# Substitutions at a Basic, Hydrophobic-Centred Helical Site on an AbiEii/AbiGii Family Toxin

The target was a nucleotidyl transferase AbiEii/AbiGii toxin family protein from Actinomycetes, and the binder was a 90-residue helical minibinder. The structures and the effects on binding described here are all computed predictions; none was measured.

The site posed a mixed chemical problem. Target residues L27, A31, V52, L53 and Y57 offered a greasy surface, but H30, R33, K34, R45 and R56 surrounded it with mostly positive charge, while E29, D49, E98 and E99 added acidic patches. A binder therefore had to bury nonpolar side chains and also place charges with care. The starting design did this with two helices. In helix 1, F14 and F17 covered nonpolar target surface while D15 and E18 paired with target R56. In helix 2, F43, L47 and F51 formed a second nonpolar row, flanked by D40 and D44, which paired with target R33 and K34.

Target sequence: MCWSTSRSTRRPTGHQTASVAGPTFGLEEHAGRKVIALFDRGEARDFADVYVLAQRYDKDRLLAWAAEVDAGFSLAVFADMTGAVSRFGDDELPVNAEETAALRKFFTAWAAELRTPES

Starting binder sequence: MSSSDNREIINRLFDFFEQYVRAARRRSGSGDDDDDDDLDDLFDVILSLAFAILAGSVNDEFIDAAEEEAEEKGISPEIFEQLLSIVLDG

Co-folded model of the target and the binder:
Amino acid sequence: MCWSTSRSTRRPTGHQTASVAGPTFGLEEHAGRKVIALFDRGEARDFADVYVLAQRYDKDRLLAWAAEVDAGFSLAVFADMTGAVSRFGDDELPVNAEETAALRKFFTAWAAELRTPES
Amino acid sequence: MSSSDNREIINRLFDFFEQYVRAARRRSGSGDDDDDDDLDDLFDVILSLAFAILAGSVNDEFIDAAEEEAEEKGISPEIFEQLLSIVLDG
């Protein structure tokens, strides 16, 4: 229901070059784009891609890469999107039932972490 | 197959990608255009393989489909064989 295009879905990157200060690692940009896809779009595949990346890379690193790719990246909005994983039925995620449960648990925990201030 | 074995295989796939990016940048110096297309395609194939490992769906039919995807994306057979050897060696 709240999937309106009022967020940063406008195409503001008309002529903006992908200027990366310092060395470009390629991996950071590609992984960051997958996190941004989850942040902007939030489709089942976007969750699967980020879940796979999290098997290798720390969540804080993934978030930092996303922020470097898109200045509009917001942790509060991302936390809301990760919580939206609960809206998918088991048949909508391209995984078996056991892995579906793990993926839901992973994103539910991540959303809770993002909403909890550090002491 | 244990979840720790799956994670190790997935880590090796991402290690391969990181090394591939480093080698590509050393060859081209500072050029990015051709490398970006190749790297996007390779990354997509790697993510598909890693996800199949997590889902327990690495079988002959998936491998054939992944090979077709790699071929369509212009990934060399040599590179795909290296990725596949990582997947099957675990």

## 1. R25K

This substitution lay near the end of binder helix 1, where R25 only grazed target F25 and G26. Replacing it with lysine kept the positive charge and changed the shape of the side chain. The design was predicted to be neutral, and the starting binder remained the incumbent. K25 made no lasting contact with the target, which suggests that the arginine had contributed little there.

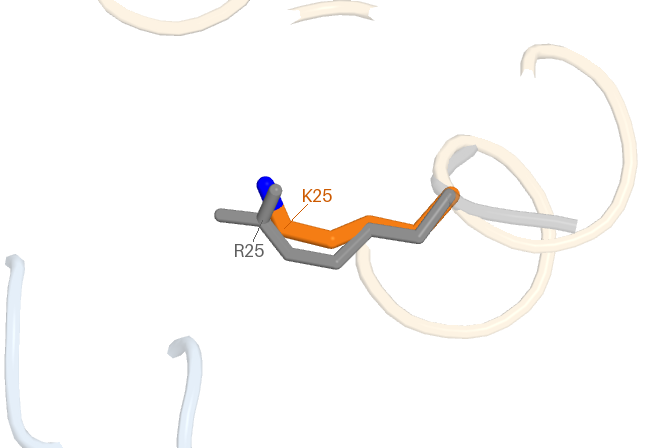
Close-up of R25K, with the old side chain in gray and the new one in orange, the old binder laid onto the new pose; target residues would be blue, but none is close enough to be drawn. These views use one predicted model apiece and draw its polar contacts as dashes; a bond that most other predictions lack is treated as absent in the text.

## 2. D89N

D89 sat in helix 4, away from the target, and asparagine removed its negative charge. In silico, the design performed on a par with the incumbent, which was kept. N89 did not touch the target either. Elsewhere, binder N11 now packed against target R56, but this small gain came with no predicted benefit.

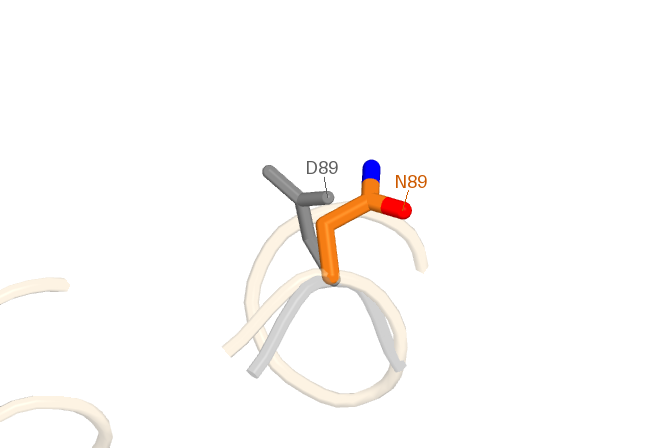
Close-up of D89N, with the old binder laid onto the new pose and no target residue close enough to be drawn.

## 3. F14G and F17N

Two helix 1 aromatics were replaced together. F14 had packed against target V52, L53, R56 and Y57, and F17 against L27 and H30. The design was expected to reduce affinity, and the incumbent stayed in place. G14 merely brushed R56, and N17 did little more at L27. The probable reason is the loss of nonpolar surface over a greasy part of the target, though the pair does not show how much each phenylalanine mattered.

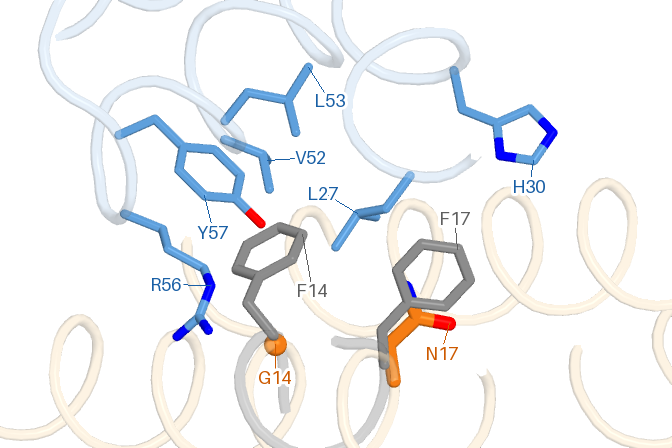
Close-up of F14G and F17N, with target L27, H30, V52, L53, R56 and Y57.

## 4. N11M

One turn before F14 in helix 1, N11 made only slight contact with target R56. Methionine offered a longer, nonpolar side chain. The substitution was predicted to be neutral, so the incumbent did not change. M11 did pack against R56, and binder R7 and I10 both gained contact with target Q55. More contact did not translate into a predicted gain, and the contacts do not say why.

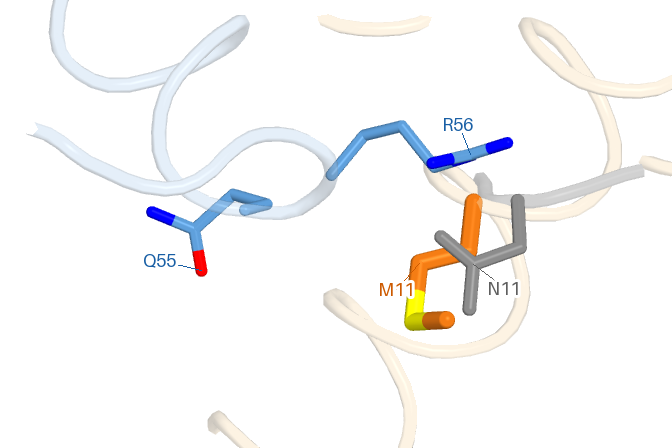
Close-up of N11M, with target Q55 and R56.

## 5. F14R

Here F14 was changed alone, from an aromatic resting on target V52, L53, R56 and Y57 to a positively charged arginine. The design was predicted to be strongly deleterious and was not carried forward. The model gave no reliable placement for the variant, so its new contacts cannot be read. A likely cause is charge: arginine would bring a positive group to nonpolar surface beside the target's own R56.

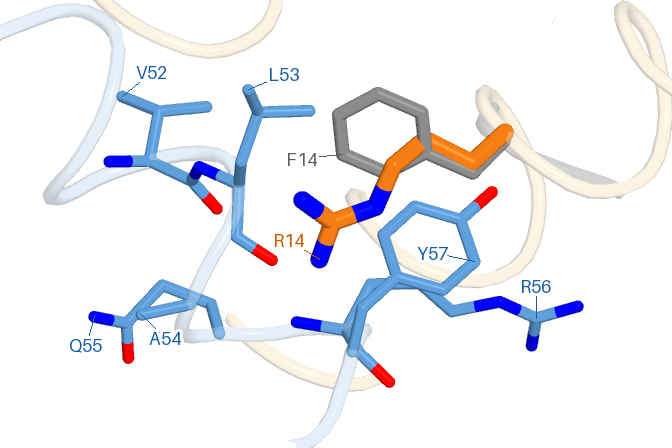
Close-up of F14R, with the variant laid onto the earlier design's pose and target V52, L53, A54, Q55, R56 and Y57 shown.

## 6. S3L and L54K

S3, at the start of helix 1, had no steady target contact. L54, in the loop after helix 2, packed against target Y51, V52 and Q55. The first substitution added a nonpolar side chain and the second replaced one with a positive charge. Together they were expected to enhance affinity, and this design became the incumbent. K54 kept its contact with Y51 and Q55 and formed a salt bridge with target E99, while L3 still did not touch the target. Pairing lysine with an acidic residue is a plausible source of the gain, but S3L was not tested separately.

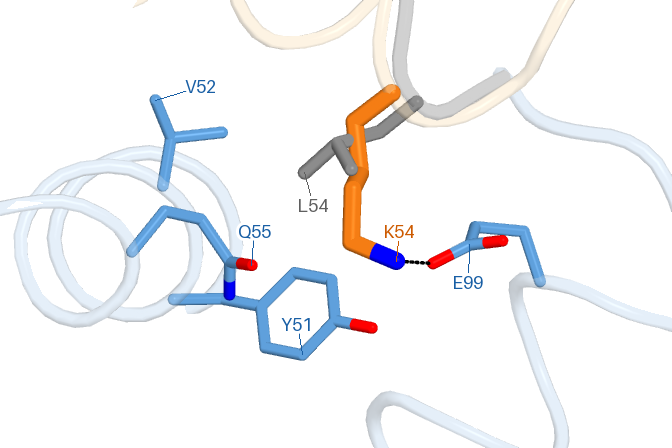
Close-up of L54K, with target Y51, V52, Q55 and E99.

## 7. D40E and K54R

Both substitutions preserved charge. D40, in helix 2, hydrogen-bonded to target H30 and formed a salt bridge with R33; K54 packed on Y51, Q55 and E99 and paired with E99. The design underperformed the incumbent in silico, and the incumbent was retained. E40 kept both polar partners, and R54 kept the E99 salt bridge while adding hydrogen bonds to Y51 and Q55. The listed contacts therefore do not explain the decline, nor do they assign it to either position.

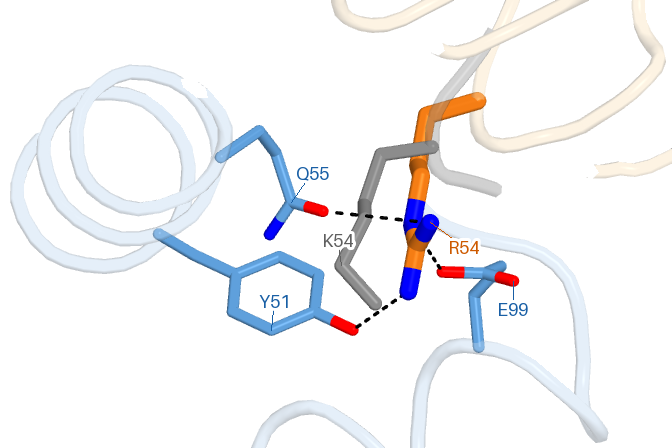
Close-up of K54R, with target Y51, Q55 and E99.

## 8. R22L and A55E

R22, late in helix 1, only skimmed target P23. A55, in the loop after helix 2, packed against V95 and E99 and made a backbone hydrogen bond to N96. Leucine removed a charge at 22, and glutamate introduced one at 55. The outcome was predicted to be neutral, leaving the incumbent as it was. L22 packed on T24, and the E55 side chain added a hydrogen bond to the backbone of N96. However, E55 also lay against the acidic E99, and like charge there may have offset the gain.

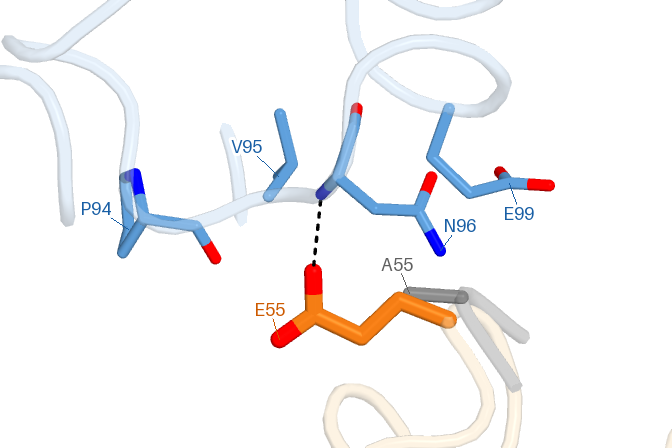
Close-up of A55E, with target P94, V95, N96 and E99.

## 9. R22Q and D40E

This design paired an uncharged substitution at R22, which barely met target P23, with glutamate at D40, the partner of H30 and R33. No clear change was predicted, and the incumbent stayed. Q22 lost its faint contact. E40 formed salt bridges with target R11 and R33 but gave up the H30 hydrogen bond, which binder D36 took over; K54 lost its pairing with E99. The likely reading is an exchange of polar contacts without net benefit.

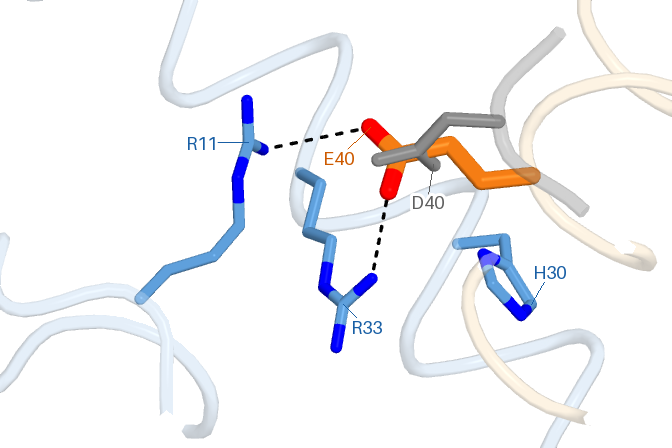
Close-up of D40E, with target R11, H30 and R33.

## 10. D33P

D33 sat near the start of helix 2 and had no steady contact with the target. Proline removed its charge and restricted the local backbone. The substitution was predicted to be neutral and was not adopted. P33 remained clear of the target. Proline is often tolerated in the first turn of a helix, which may be why it did no apparent harm.

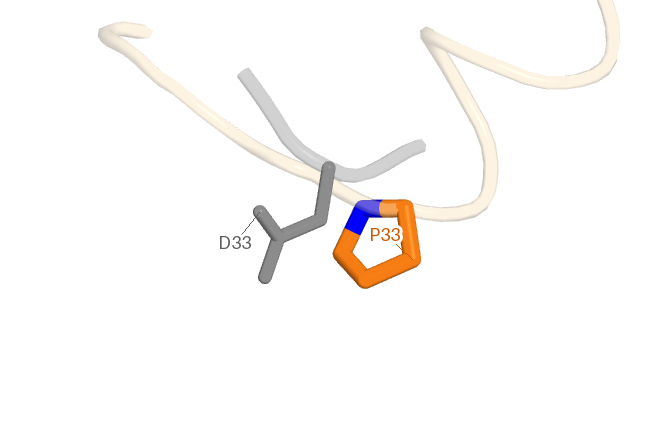
Close-up of D33P, with no target residue close enough to be drawn.

## 11. N11Q

In the incumbent, N11 made a backbone hydrogen bond to target R56. Glutamine kept the same type of polar group on a longer side chain. The design was expected to reduce affinity and was set aside. Q11 packed against R56, but the backbone hydrogen bond was no longer seen, and K54 lost its salt bridge with E99. Those losses may have contributed, although the second lies away from the substitution.

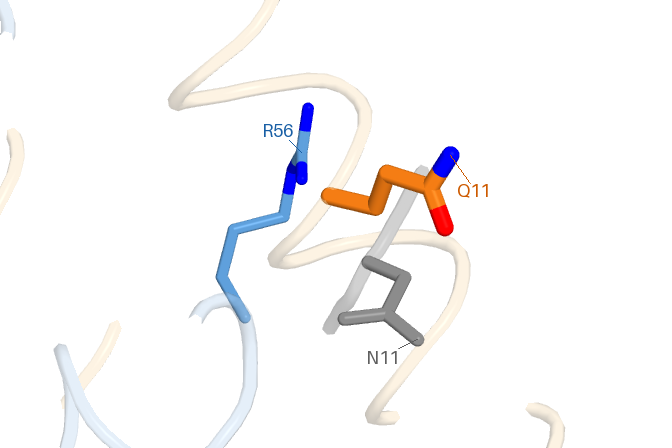
Close-up of N11Q, with target R56.

## 12. A50T

A50, near the end of helix 2, packed against target V52. Threonine added a little bulk and a hydroxyl group. The substitution was predicted to be beneficial, and its design became the new incumbent. T50 still packed on V52 while the whole pose shifted: L47 regained V52, and F51 exchanged contacts with Y51 and V95 for contacts with R45 and D49. Since this was a single substitution, the gain belongs to it, perhaps through the extra bulk beside V52.

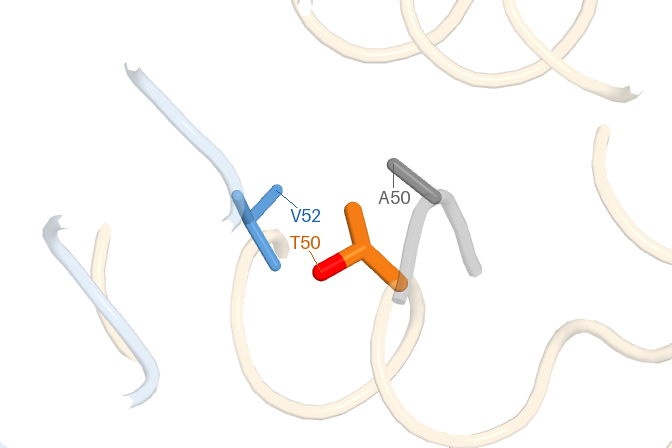
Close-up of A50T, with target V52.

## 13. F62M and K73I

Both positions were in helix 3. F62 packed against target P94, V95 and N96, whereas K73 had no steady target contact. Both replacements were nonpolar. The design was predicted to be strongly deleterious, and the incumbent was kept. M62 lost its target contacts, I73 made none, and the pose moved, costing the backbone hydrogen bonds from F51 and I53 to N96. Losing an aromatic surface at 62 could account for some of this, but the pair leaves the cause open.

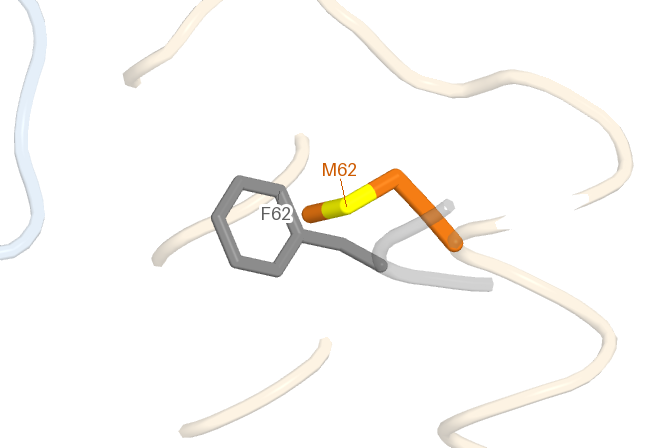
Close-up of F62M, with the old binder laid onto the new pose and no target residue close enough to be drawn.

## 14. S48P

S48 lay within helix 2 and hydrogen-bonded to target R45. Proline replaced its polar side chain and restricted the helix backbone. The design fell far behind the incumbent in silico and was not carried forward. P48 had no steady target contact, and F14, F17 and F43 lost contacts with L53, H30 and L27 respectively. Proline well inside a helix usually disrupts it, which is the likely explanation.

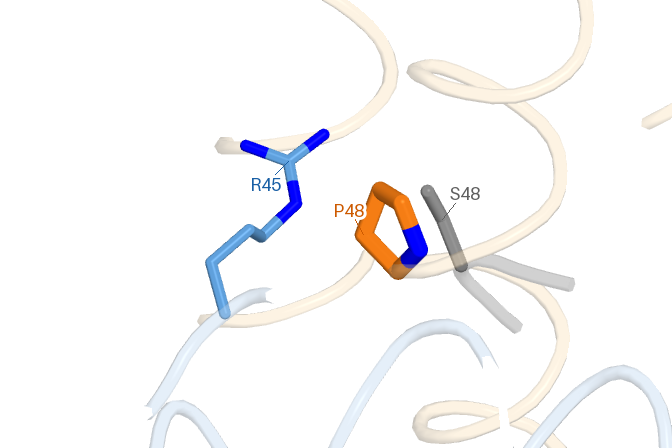
Close-up of S48P, with target R45.

## 15. D37R and E69D

D37, in helix 2, did not steadily touch the target, while E69, in helix 3, formed a salt bridge with R45. The first substitution reversed a charge; the second kept the charge on a shorter side chain. Together they were predicted to reduce affinity greatly, so the incumbent remained. Neither new residue met the target, and the shifted pose lost backbone hydrogen bonds from D44, F51 and I53. D69 may have been too short to keep the R45 pairing, but the effect of D37R cannot be separated.

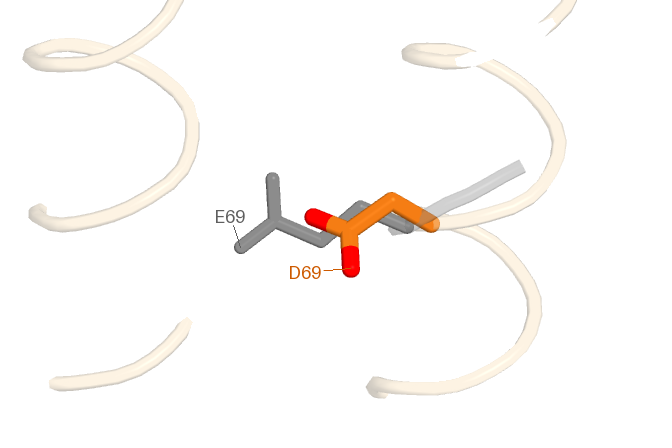
Close-up of E69D, with the old binder laid onto the new pose and no target residue close enough to be drawn.

## 16. K73W

K73 was changed alone, from a charged helix 3 residue without steady target contact to a large aromatic one. A large loss of affinity was predicted, and the incumbent stood. W73 did not make steady contact either, yet the pose shifted: L47 lost V52, and F51 and I53 lost their backbone hydrogen bonds to N96. K54 regained its salt bridge with E99, which evidently did not compensate. The effect was probably indirect, with the bulky side chain disturbing the binder itself.

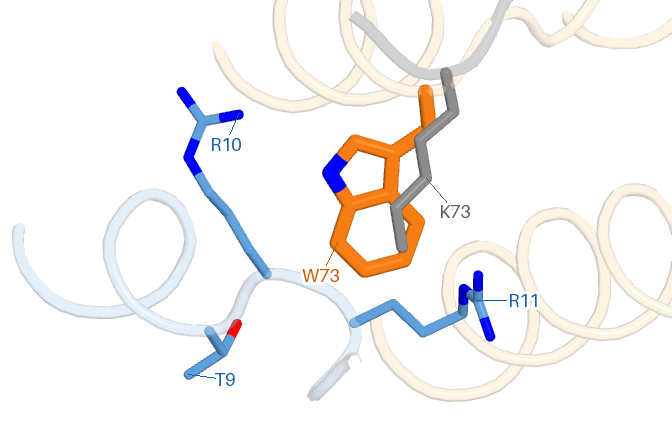
Close-up of K73W, with the old binder laid onto the new pose and target T9, R10 and R11 shown.

## 17. N11V and D15E

Both substitutions faced target R56 from helix 1. N11 packed against it and hydrogen-bonded to it through both backbone and side chain, while D15 formed a salt bridge with it. Valine made position 11 nonpolar, and glutamate lengthened the acid at 15. The pair was expected to enhance affinity and became the incumbent. V11 kept only its packing on R56, and E15 lost the salt bridge, while I10 gained Q55 and F14 regained Y57. The added contacts may have helped, but the gain cannot be assigned to either substitution.

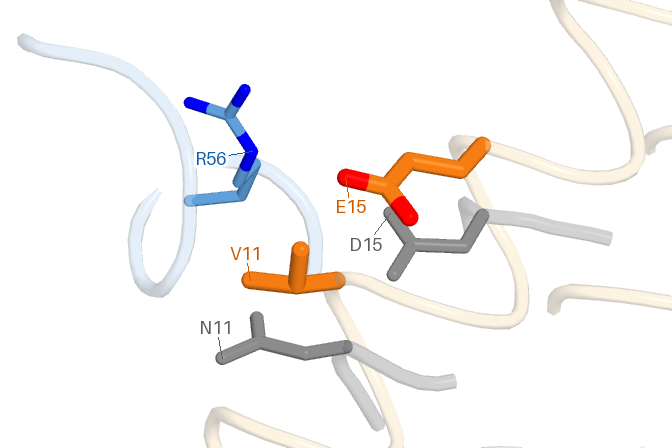
Close-up of N11V and D15E, with target R56.

## The resulting binder and what the site favors

The last incumbent was the best design overall, predicted to be far better than the starting binder. It carried S3L, N11V, D15E, A50T and L54K.

Final binder sequence: MSLSDNREIIVRLFEFFEQYVRAARRRSGSGDDDDDDDLDDLFDVILSLTFAIKAGSVNDEFIDAAEEEAEEKGISPEIFEQLLSIVLDG

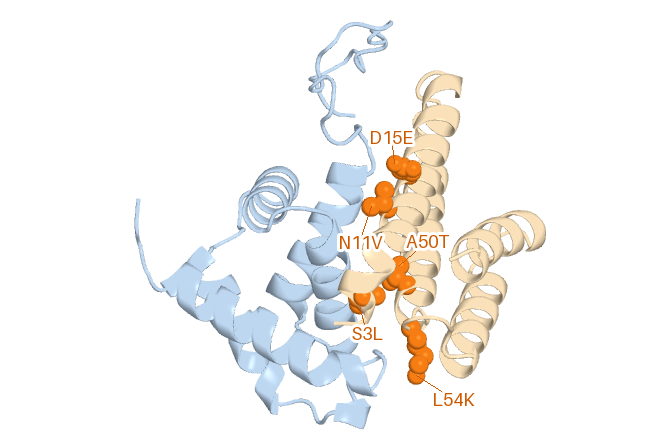
The whole final complex, with the target in pale blue, the binder in pale orange, and the side chains that differ from the start as orange spheres.

The predictions favored a nonpolar core ringed by matched charges. Position 14 called for a large aromatic side chain over L53, R56 and Y57; arginine there was strongly disfavored. F17, F43, L47 and F51 extended the nonpolar surface, though F17 was tested only alongside F14 and the other three were never substituted. Threonine at 50 was the clearest single gain.

At the charged rim, acids suited the basic target residues: D40 faced H30 and R33, D44 faced K34, and E69 faced R45. Glutamate at 40 kept such contacts but brought no demonstrated advantage. Lysine at 54 suited the acidic E98 and E99, with the caveat that it arrived together with S3L. At position 11, glutamine was disfavored, methionine was neutral, and valine appeared only in a favorable pair.

The predictions also advised against proline inside helix 2 at 48, although it was tolerated near that helix's start at 33. Tryptophan at 73 was best avoided despite the position's lack of target contact: a residue that never touches the target can still govern how the binder sits. F62 was best kept as an aromatic, a cautious lesson because it was changed only together with K73.